Designing a minibinder for an archaeal Tyr recombinase domain

The target is a Tyr recombinase domain-containing protein from a Candidatus Bathyarchaeota archaeon.

Target sequence: MMAAAENERDKTLVSVLFEAALRPGELLRMSVGCVQFKNEYCLISVVGKTGMKRIPLVASFKPLLDWLDKHPRRNDPKAPLWASLGNNSKGGGELAIAISGSF

Starting binder: QRYELDIDAASWEVFKDEDGNTVLLLKFQLKDTNEFVELFIKYDDDDDDADDSWSVDASLNGQLIKANIRRDTDDDGKPIAYLEIIEQ

The two are predicted to dock like this:
């Protein structure tokens, strides 16, 4: 049995996936710079099948704030959004490496 | 027959299948029953079919099923996800 919501990263990933209706590849390739915080929502920029799309997120706003506050490279817009944290990684501990090959 | 997923207590893994496809494995429990749910989402082909739902290969307590995942929001705007089993 998995512990409930082990960290903000995992909660935030699931929230964004469902709210934004992203394809897994779009989700997993997001960078820190894809997220722009506004007053009451955030705007994500994702390269989709037919070009770039920008999606406003309301429910994921606080989870993304909380996750990026803990993100080890939050000041690097090129860094992978879903960064490894070490302990308690769920097979995605080196997610950016496993997905990108060339990120 | 629709079952609410506990998306606040979720985890995930990524692996490659036999054909080399990257698969996102999402792991949940059902809110009411604590039954384990796994969703097997392939990297490139999941979202073409629907805006508010998509079909997915899944498991429920280790039993392979086909299901729809439906998205909704509650009155406070919080996301809700439902598992809807297709093959009954």
């Amino acid at each position: 049995m998995m512990a409930a919501a082990e960290n903000e990263r995992d909660k935030t990933l699931v929230s964004v996936l469902f709210e934004a209706a992203l394809r897994p590849g779009e989700l997993l390739r997001m960078s820190v710079g894809c997220v722009q915080f506004k007053n009451e929502y955030c705007l994500i920029s994702v390269v989709g099948k037919t070009g770039m799309k920008r999606i406003p997120l309301v429910a994921s706003f606080k989870p993304l704030l909380d996750w990026l506050d803990k993100h080890p490279r939050r000041n690097d817009p090129k860094a992978p959004l879903w960064a490894s944290l070490g302990n308690n990684s769920k097979g995605g501990g080196e997610l950016a490496i496993a997905i990108s090959g060339s990120f | 027959q629709r079952y609410e997923l506990d998306i606040d207590a979720a985890s995930w893994e990524v692996f490659k299948d036999e054909d080399g496809n990257t698969v996102l494995l999402l792991k949940f429990q059902l809110k009411d029953t604590n039954e384990f749910v796994e969703l097997f989402i392939k990297y490139d082909d999941d979202d073409d079919d629907a805006d508010d739902s998509w079909s997915v290969d899944a498991s429920l307590n280790g039993q392979l099923i086909k299901a729809n995942i439906r998205r909704d929001t509650d009155d406070d705007g919080k996301p809700i996800a439902y598992l809807e089993i297709i093959e009954q």

All structures and outcomes here are computed, and none has been confirmed by experiment.

Mutant 1. How should the binder mutation Glu18Lys rank against the incumbent, the best design so far? Prediction: level with it. The mutation reverses a charge in a loop, but neither side chain makes steady contact with the target, which probably explains the tolerance. The starting binder remains the incumbent.

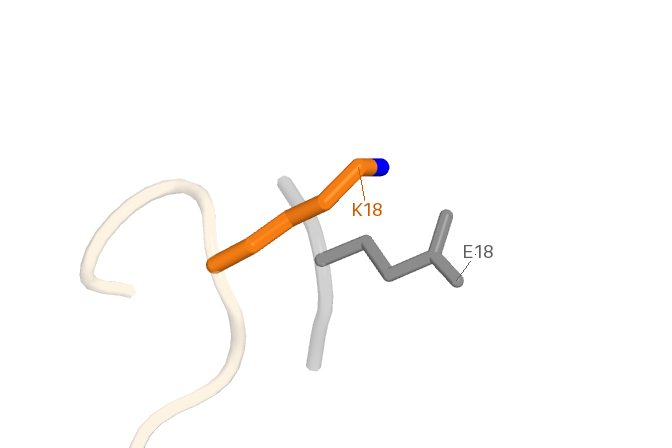
Glu18Lys, with the old side chain in gray and the new in orange; target residues, blue in these close-ups, are too distant to be drawn. Each close-up shows one of several predicted models, with close polar atoms joined by dashes; the text counts only contacts that most of the models share.

Mutant 2. Is Asp8Ser expected to keep, gain or lose binding? Prediction: likely to keep it. Both the aspartate and the neutral serine at this loop position only graze target Lys11, so the negative charge seems to contribute little here. The incumbent stays.

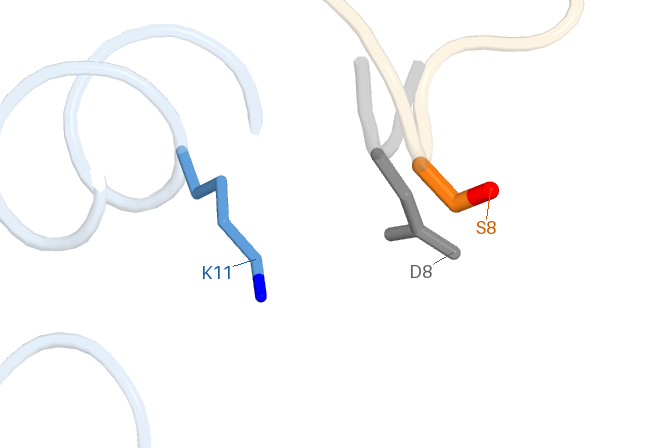
Asp8Ser beside target Lys11.

Mutant 3. Does Asp48Gln help or harm binding? Prediction: neither, really. Loop residue Asp48 forms a salt bridge with target Lys49. Uncharged glutamine gives that up, and the binder shifts to a pose with a backbone hydrogen bond between Gln48 and target Arg23. The bridge appears replaceable, and the incumbent stays.

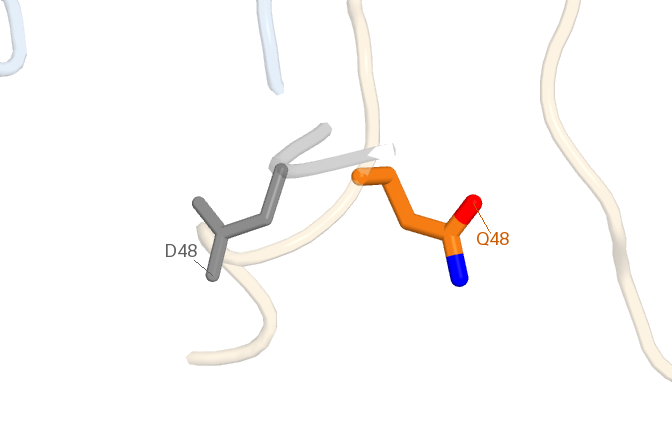
Asp48Gln, with the old binder laid onto the new pose and no target residue near enough to draw.

Mutant 4. Does Val14Ile/Arg71Phe compromise recognition of the target? Prediction: yes, recognition is compromised. In the incumbent, Val14 on strand 2 rests against target Leu95, and Arg71 on strand 6 against target Ala21. The mutant cannot be placed reliably on the target, so its contacts are unknown. A bulkier isoleucine or a rigid aromatic ring might fit poorly, but neither is tested alone. Both are dropped.

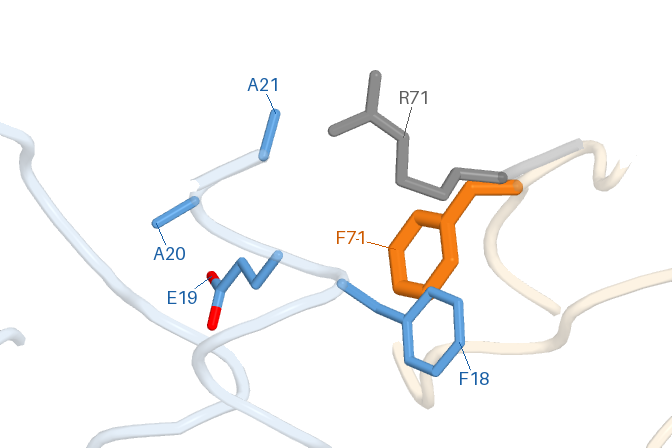
Arg71Phe laid onto the earlier pose, near target Phe18, Glu19, Ala20 and Ala21.

Mutant 5. Where should Trp12Ser/Ala81Pro rank against the incumbent? Prediction: about level. Trp12 on strand 2 hydrogen-bonds to target Asp10 and packs against it and Leu13. Serine loses the packing but hydrogen-bonds to Asp10, including through a backbone contact. On strand 7, proline meets target Phe18 as alanine did. The pose shifts, with binder Arg71 gaining a hydrogen bond to the backbone of target Glu19 and binder Pro79 leaving target Ala59. Gains and losses may cancel, and neither mutation is kept.

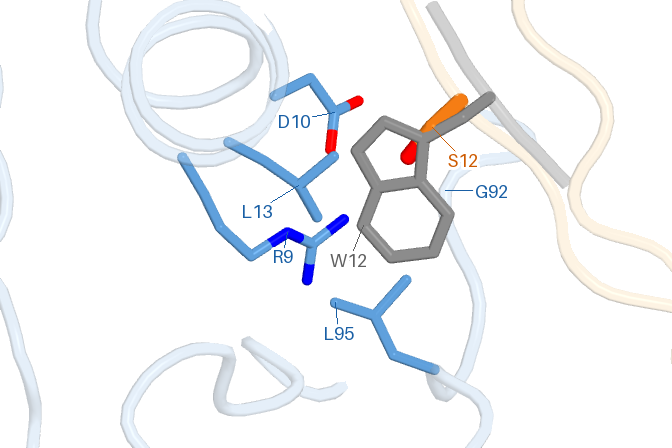
Trp12Ser among target Arg9, Asp10, Leu13, Gly92 and Leu95.

Mutant 6. Should Asp44Asn keep, gain or lose binding? Prediction: likely to gain it. This loop residue loses its charge but has no steady target contact in either form. Elsewhere, binder Trp12 picks up packing against target Trp82. Any benefit is presumably indirect, and the contacts do not show how it arises. Asp44Asn becomes the incumbent.

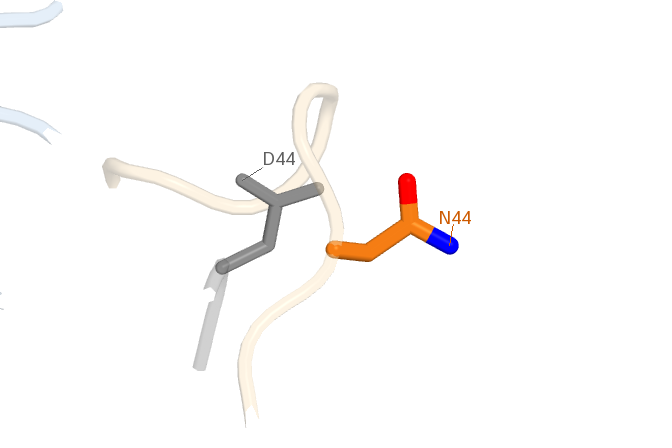
Asp44Asn, with the old binder laid onto the new pose and no target residue in range.

Mutant 7. Does Asp45Gln/Asp57Asn help or harm binding? Prediction: it harms binding severely. Neither Asp45, in a loop, nor Asp57, on strand 5, steadily touches the target, yet replacing both with amides leaves no reliable pose. The contacts offer no explanation, and neutralizing an aspartate is evidently no general recipe. The pair is dropped.

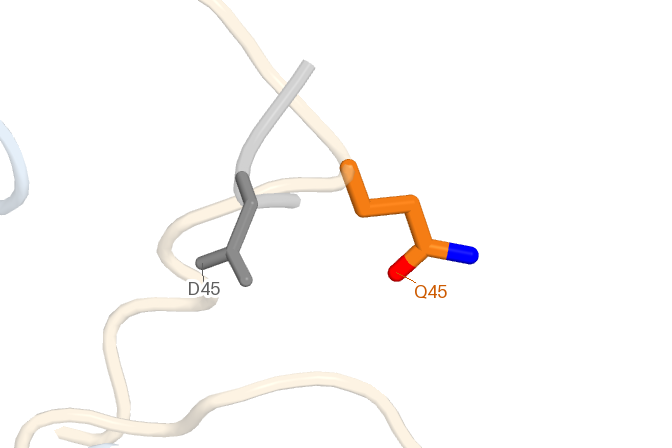
Asp45Gln laid onto the earlier pose, with no target residue close enough to show.

Mutant 8. Does Lys16Tyr/Asp48Glu compromise recognition? Prediction: yes, recognition suffers. On strand 2, Lys16 has no steady contact, whereas tyrosine reaches target Ile99. Asp48, which in this incumbent forms a salt bridge with target Arg29, becomes a longer glutamate that merely rests against target Lys49. The cost cannot be assigned to either mutation, but a new hydrophobic contact does not guarantee a gain. The incumbent stays.

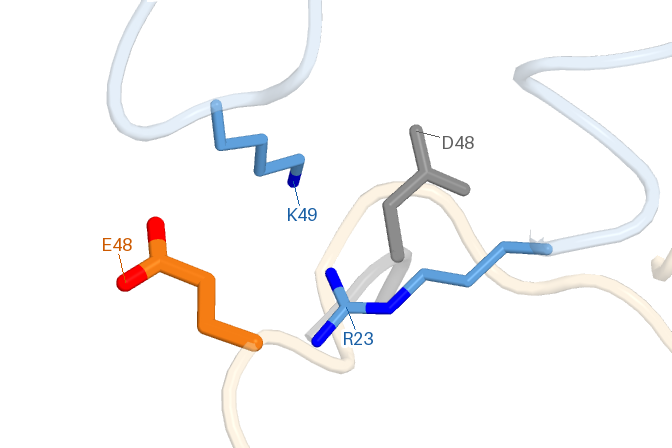
Asp48Glu near target Arg23 and Lys49, with the old binder laid onto the new pose.

Mutant 9. How should Asp57Asn alone rank against the incumbent? Prediction: below it. Position 57 makes no steady target contact as acid or amide, and the new packing of binder Asp47 against target Arg23 does not explain the decline. Asp57Asn may therefore account for part of the larger loss in mutant 7. The incumbent stays.

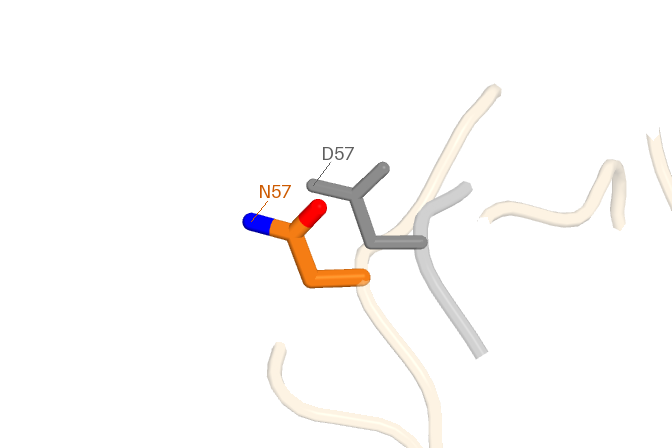
Asp57Asn, with no target residue near enough to draw.

Mutant 10. Is Asp48Asn expected to keep, gain or lose binding? Prediction: likely to keep it. Asparagine gives up the salt bridge to target Arg29 and only brushes Arg23, while binder Tyr43 loses its packing against target Pro24. As with glutamine, the charge at position 48 seems dispensable, so a lost bridge alone is unlikely to explain mutant 8. The mutation is not kept.

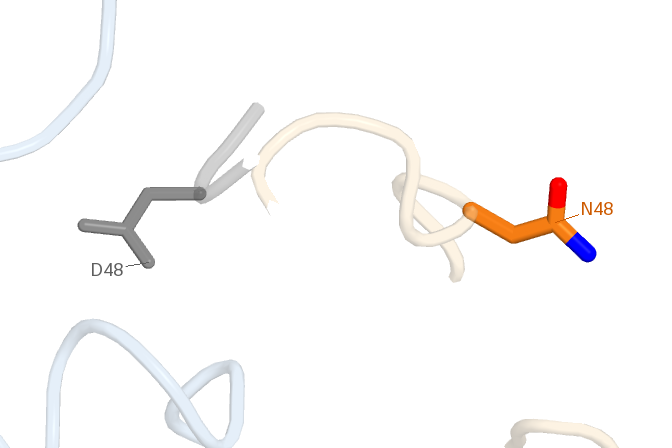
Asp48Asn, with the old binder laid onto the new pose and no target residue in range.

Mutant 11. Does Ile7Leu/Lys16Thr help or harm binding? Prediction: neither, really. At loop position 7, leucine covers target Val14 and Phe18 as isoleucine does, suggesting that either hydrophobic shape suits this helix. Threonine at 16, like lysine, has no steady contact. The pose shifts and binder Lys78 meets target Ala59, but the incumbent stays.

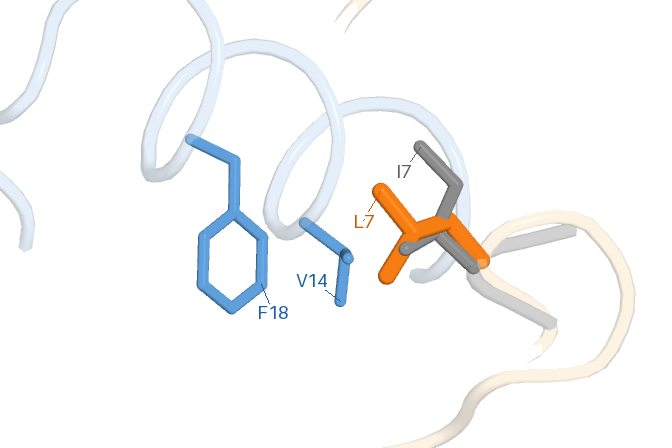
Ile7Leu against target Val14 and Phe18.

Mutant 12. Does Trp12Ala/Asp57Asn compromise recognition? Prediction: no, recognition improves. The incumbent's Trp12 hydrogen-bonds to target Asp10 and packs against Asp10, Leu13, Trp82 and Leu95. Alanine loses the last two but still packs against Asp10 and Leu13, with a backbone hydrogen bond to Asp10. Binder Val14 now reaches target Leu85, and binder Leu26 reaches target Val14. Asn57 still has no steady contact.

Since Asp57Asn alone ranks below the same incumbent, the gain points to Trp12Ala, at least in this pairing. A small nonpolar side chain may let neighbors settle against the target while keeping the packing that serine lost in mutant 5. Both mutations enter the new incumbent.

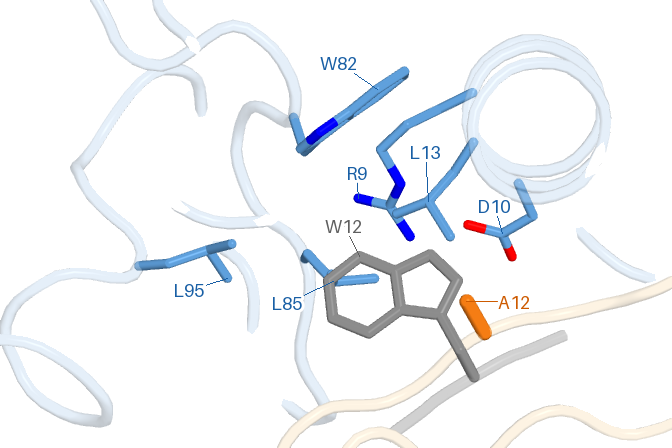
Trp12Ala among target Arg9, Asp10, Leu13, Trp82, Leu85 and Leu95.

Mutant 13. Where should Ala10Pro/Phe40Tyr rank against the incumbent? Prediction: level with it. On strand 2, proline keeps alanine's contact with target Val14 and adds Lys11. On strand 4, tyrosine meets target Ile99, where phenylalanine had no steady partner. In the shifted pose, binder Phe15 also meets target Ala96, and binder Asn57 meets target Phe103. The broader contact brings no clear predicted gain, and neither mutation is kept.

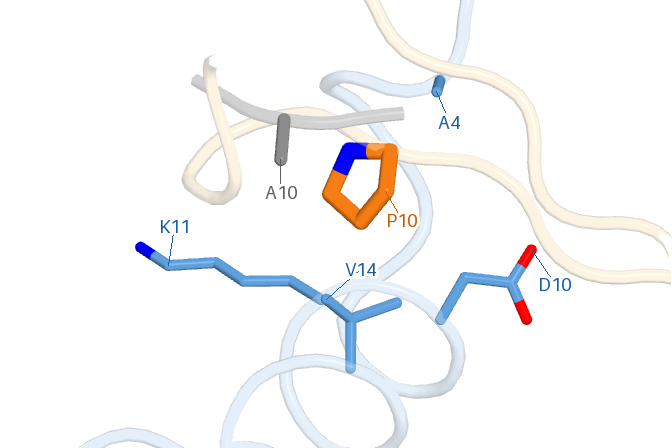
Ala10Pro near target Ala4, Asp10, Lys11 and Val14.

Mutant 14. Should Asn44Ser/Arg71Ser keep, gain or lose binding? Prediction: likely to keep it. Position 44 remains without a steady contact. Arg71 lies against target Phe18 and Ala21, while the much shorter serine holds neither, and the pose shifts. The arginine's packing thus seems dispensable, at least alongside Ser44. The incumbent stays.

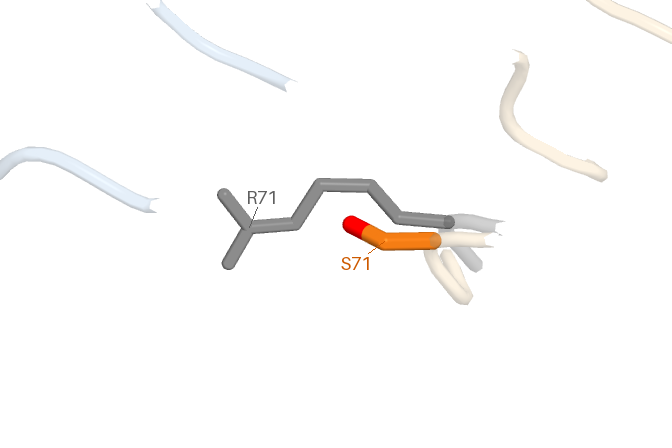
Arg71Ser, with the old binder laid onto the new pose and no target residue close enough to show.

Mutant 15. Does Gln63Glu help or harm binding? Prediction: it harms binding. This loop position gains a negative charge and has no steady target contact before or after. The pose shifts, however: binder Tyr43 gains packing against target Arg29, and binder Asp48 a backbone hydrogen bond with target Arg23. Meanwhile binder Val14 and Leu26 lose the hydrophobic contacts gained in mutant 12, which may be the cost. The mutation is dropped.

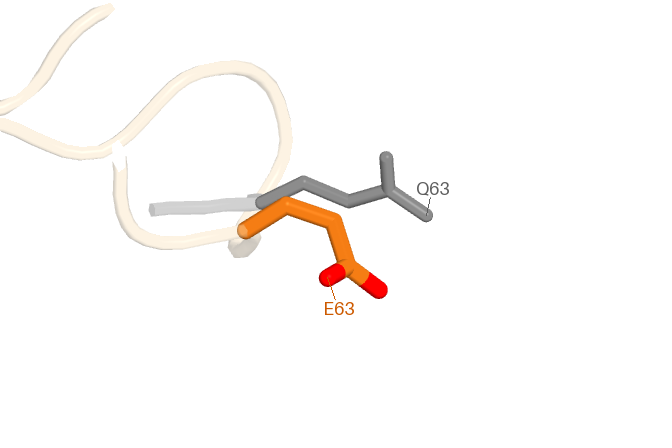
Gln63Glu, with no target residue near enough to draw.

Mutant 16. Does Ile41Met/Asp47Pro compromise recognition? Prediction: no, recognition improves. On strand 4, Ile41 touches target Pro24, and the longer, flexible methionine reaches Leu17 as well. Position 47 has no steady contact either way, though proline may stiffen its loop. As the pose shifts, binder Asp52 forms a salt bridge with target Arg29, and binder Trp54 packs against target Arg23. Either mutation could be responsible, and both are carried forward.

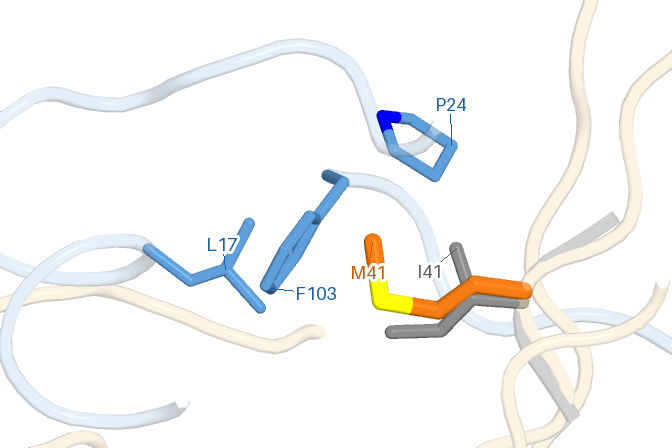
Ile41Met near target Leu17, Pro24 and Phe103, with the old binder laid onto the new pose.

This last incumbent, Trp12Ala/Ile41Met/Asp44Asn/Asp47Pro/Asp57Asn, is the best design overall. It is predicted to bind far better than the starting binder, with a confidently modelled interface.

Final binder: QRYELDIDAASAEVFKDEDGNTVLLLKFQLKDTNEFVELFMKYNDDPDDADDSWSVNASLNGQLIKANIRRDTDDDGKPIAYLEIIEQ

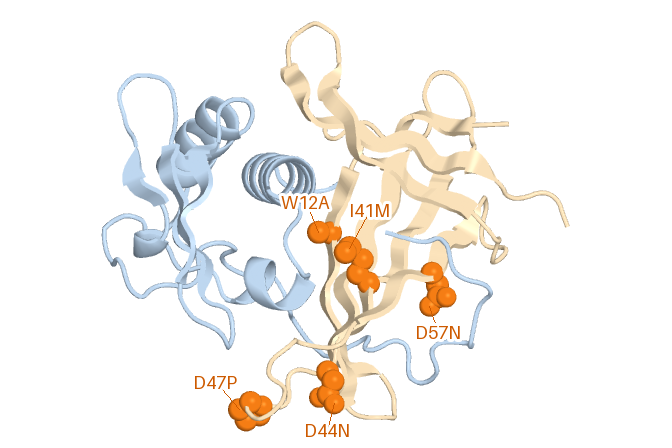
The final complex, with the target in pale blue, the binder in pale orange and the mutated side chains as orange spheres.

The predictions favor a largely hydrophobic binder face over the target's helices. Binder Ile7, Ala10, Leu26 and Phe28 cover target Val14, while Ile7, Phe28, Pro79 and Ala81 gather around target Phe18. Binder Val14, Leu24 and Tyr43 meet target Leu28, and Met41 spans target Leu17 and Pro24. At position 12, small, nonpolar alanine is favored, with a backbone hydrogen bond to target Asp10.

Around this core, binder Trp54 lies against target Arg23 and Pro24, and binder Ile69 pairs with the backbone of target Ser102. Binder Asp8 and Asp52 form salt bridges with target Lys11 and Arg29, although the charges at positions 8 and 48 appear optional in earlier designs. Neutral asparagine is preferred to aspartate at 44.

The predictions disfavor Gln63Glu, Asp57Asn without Trp12Ala, and the pairs Val14Ile/Arg71Phe, Asp45Gln/Asp57Asn and Lys16Tyr/Asp48Glu. They also warn against adding contacts for their own sake, or assuming that a charge away from the interface is free to change.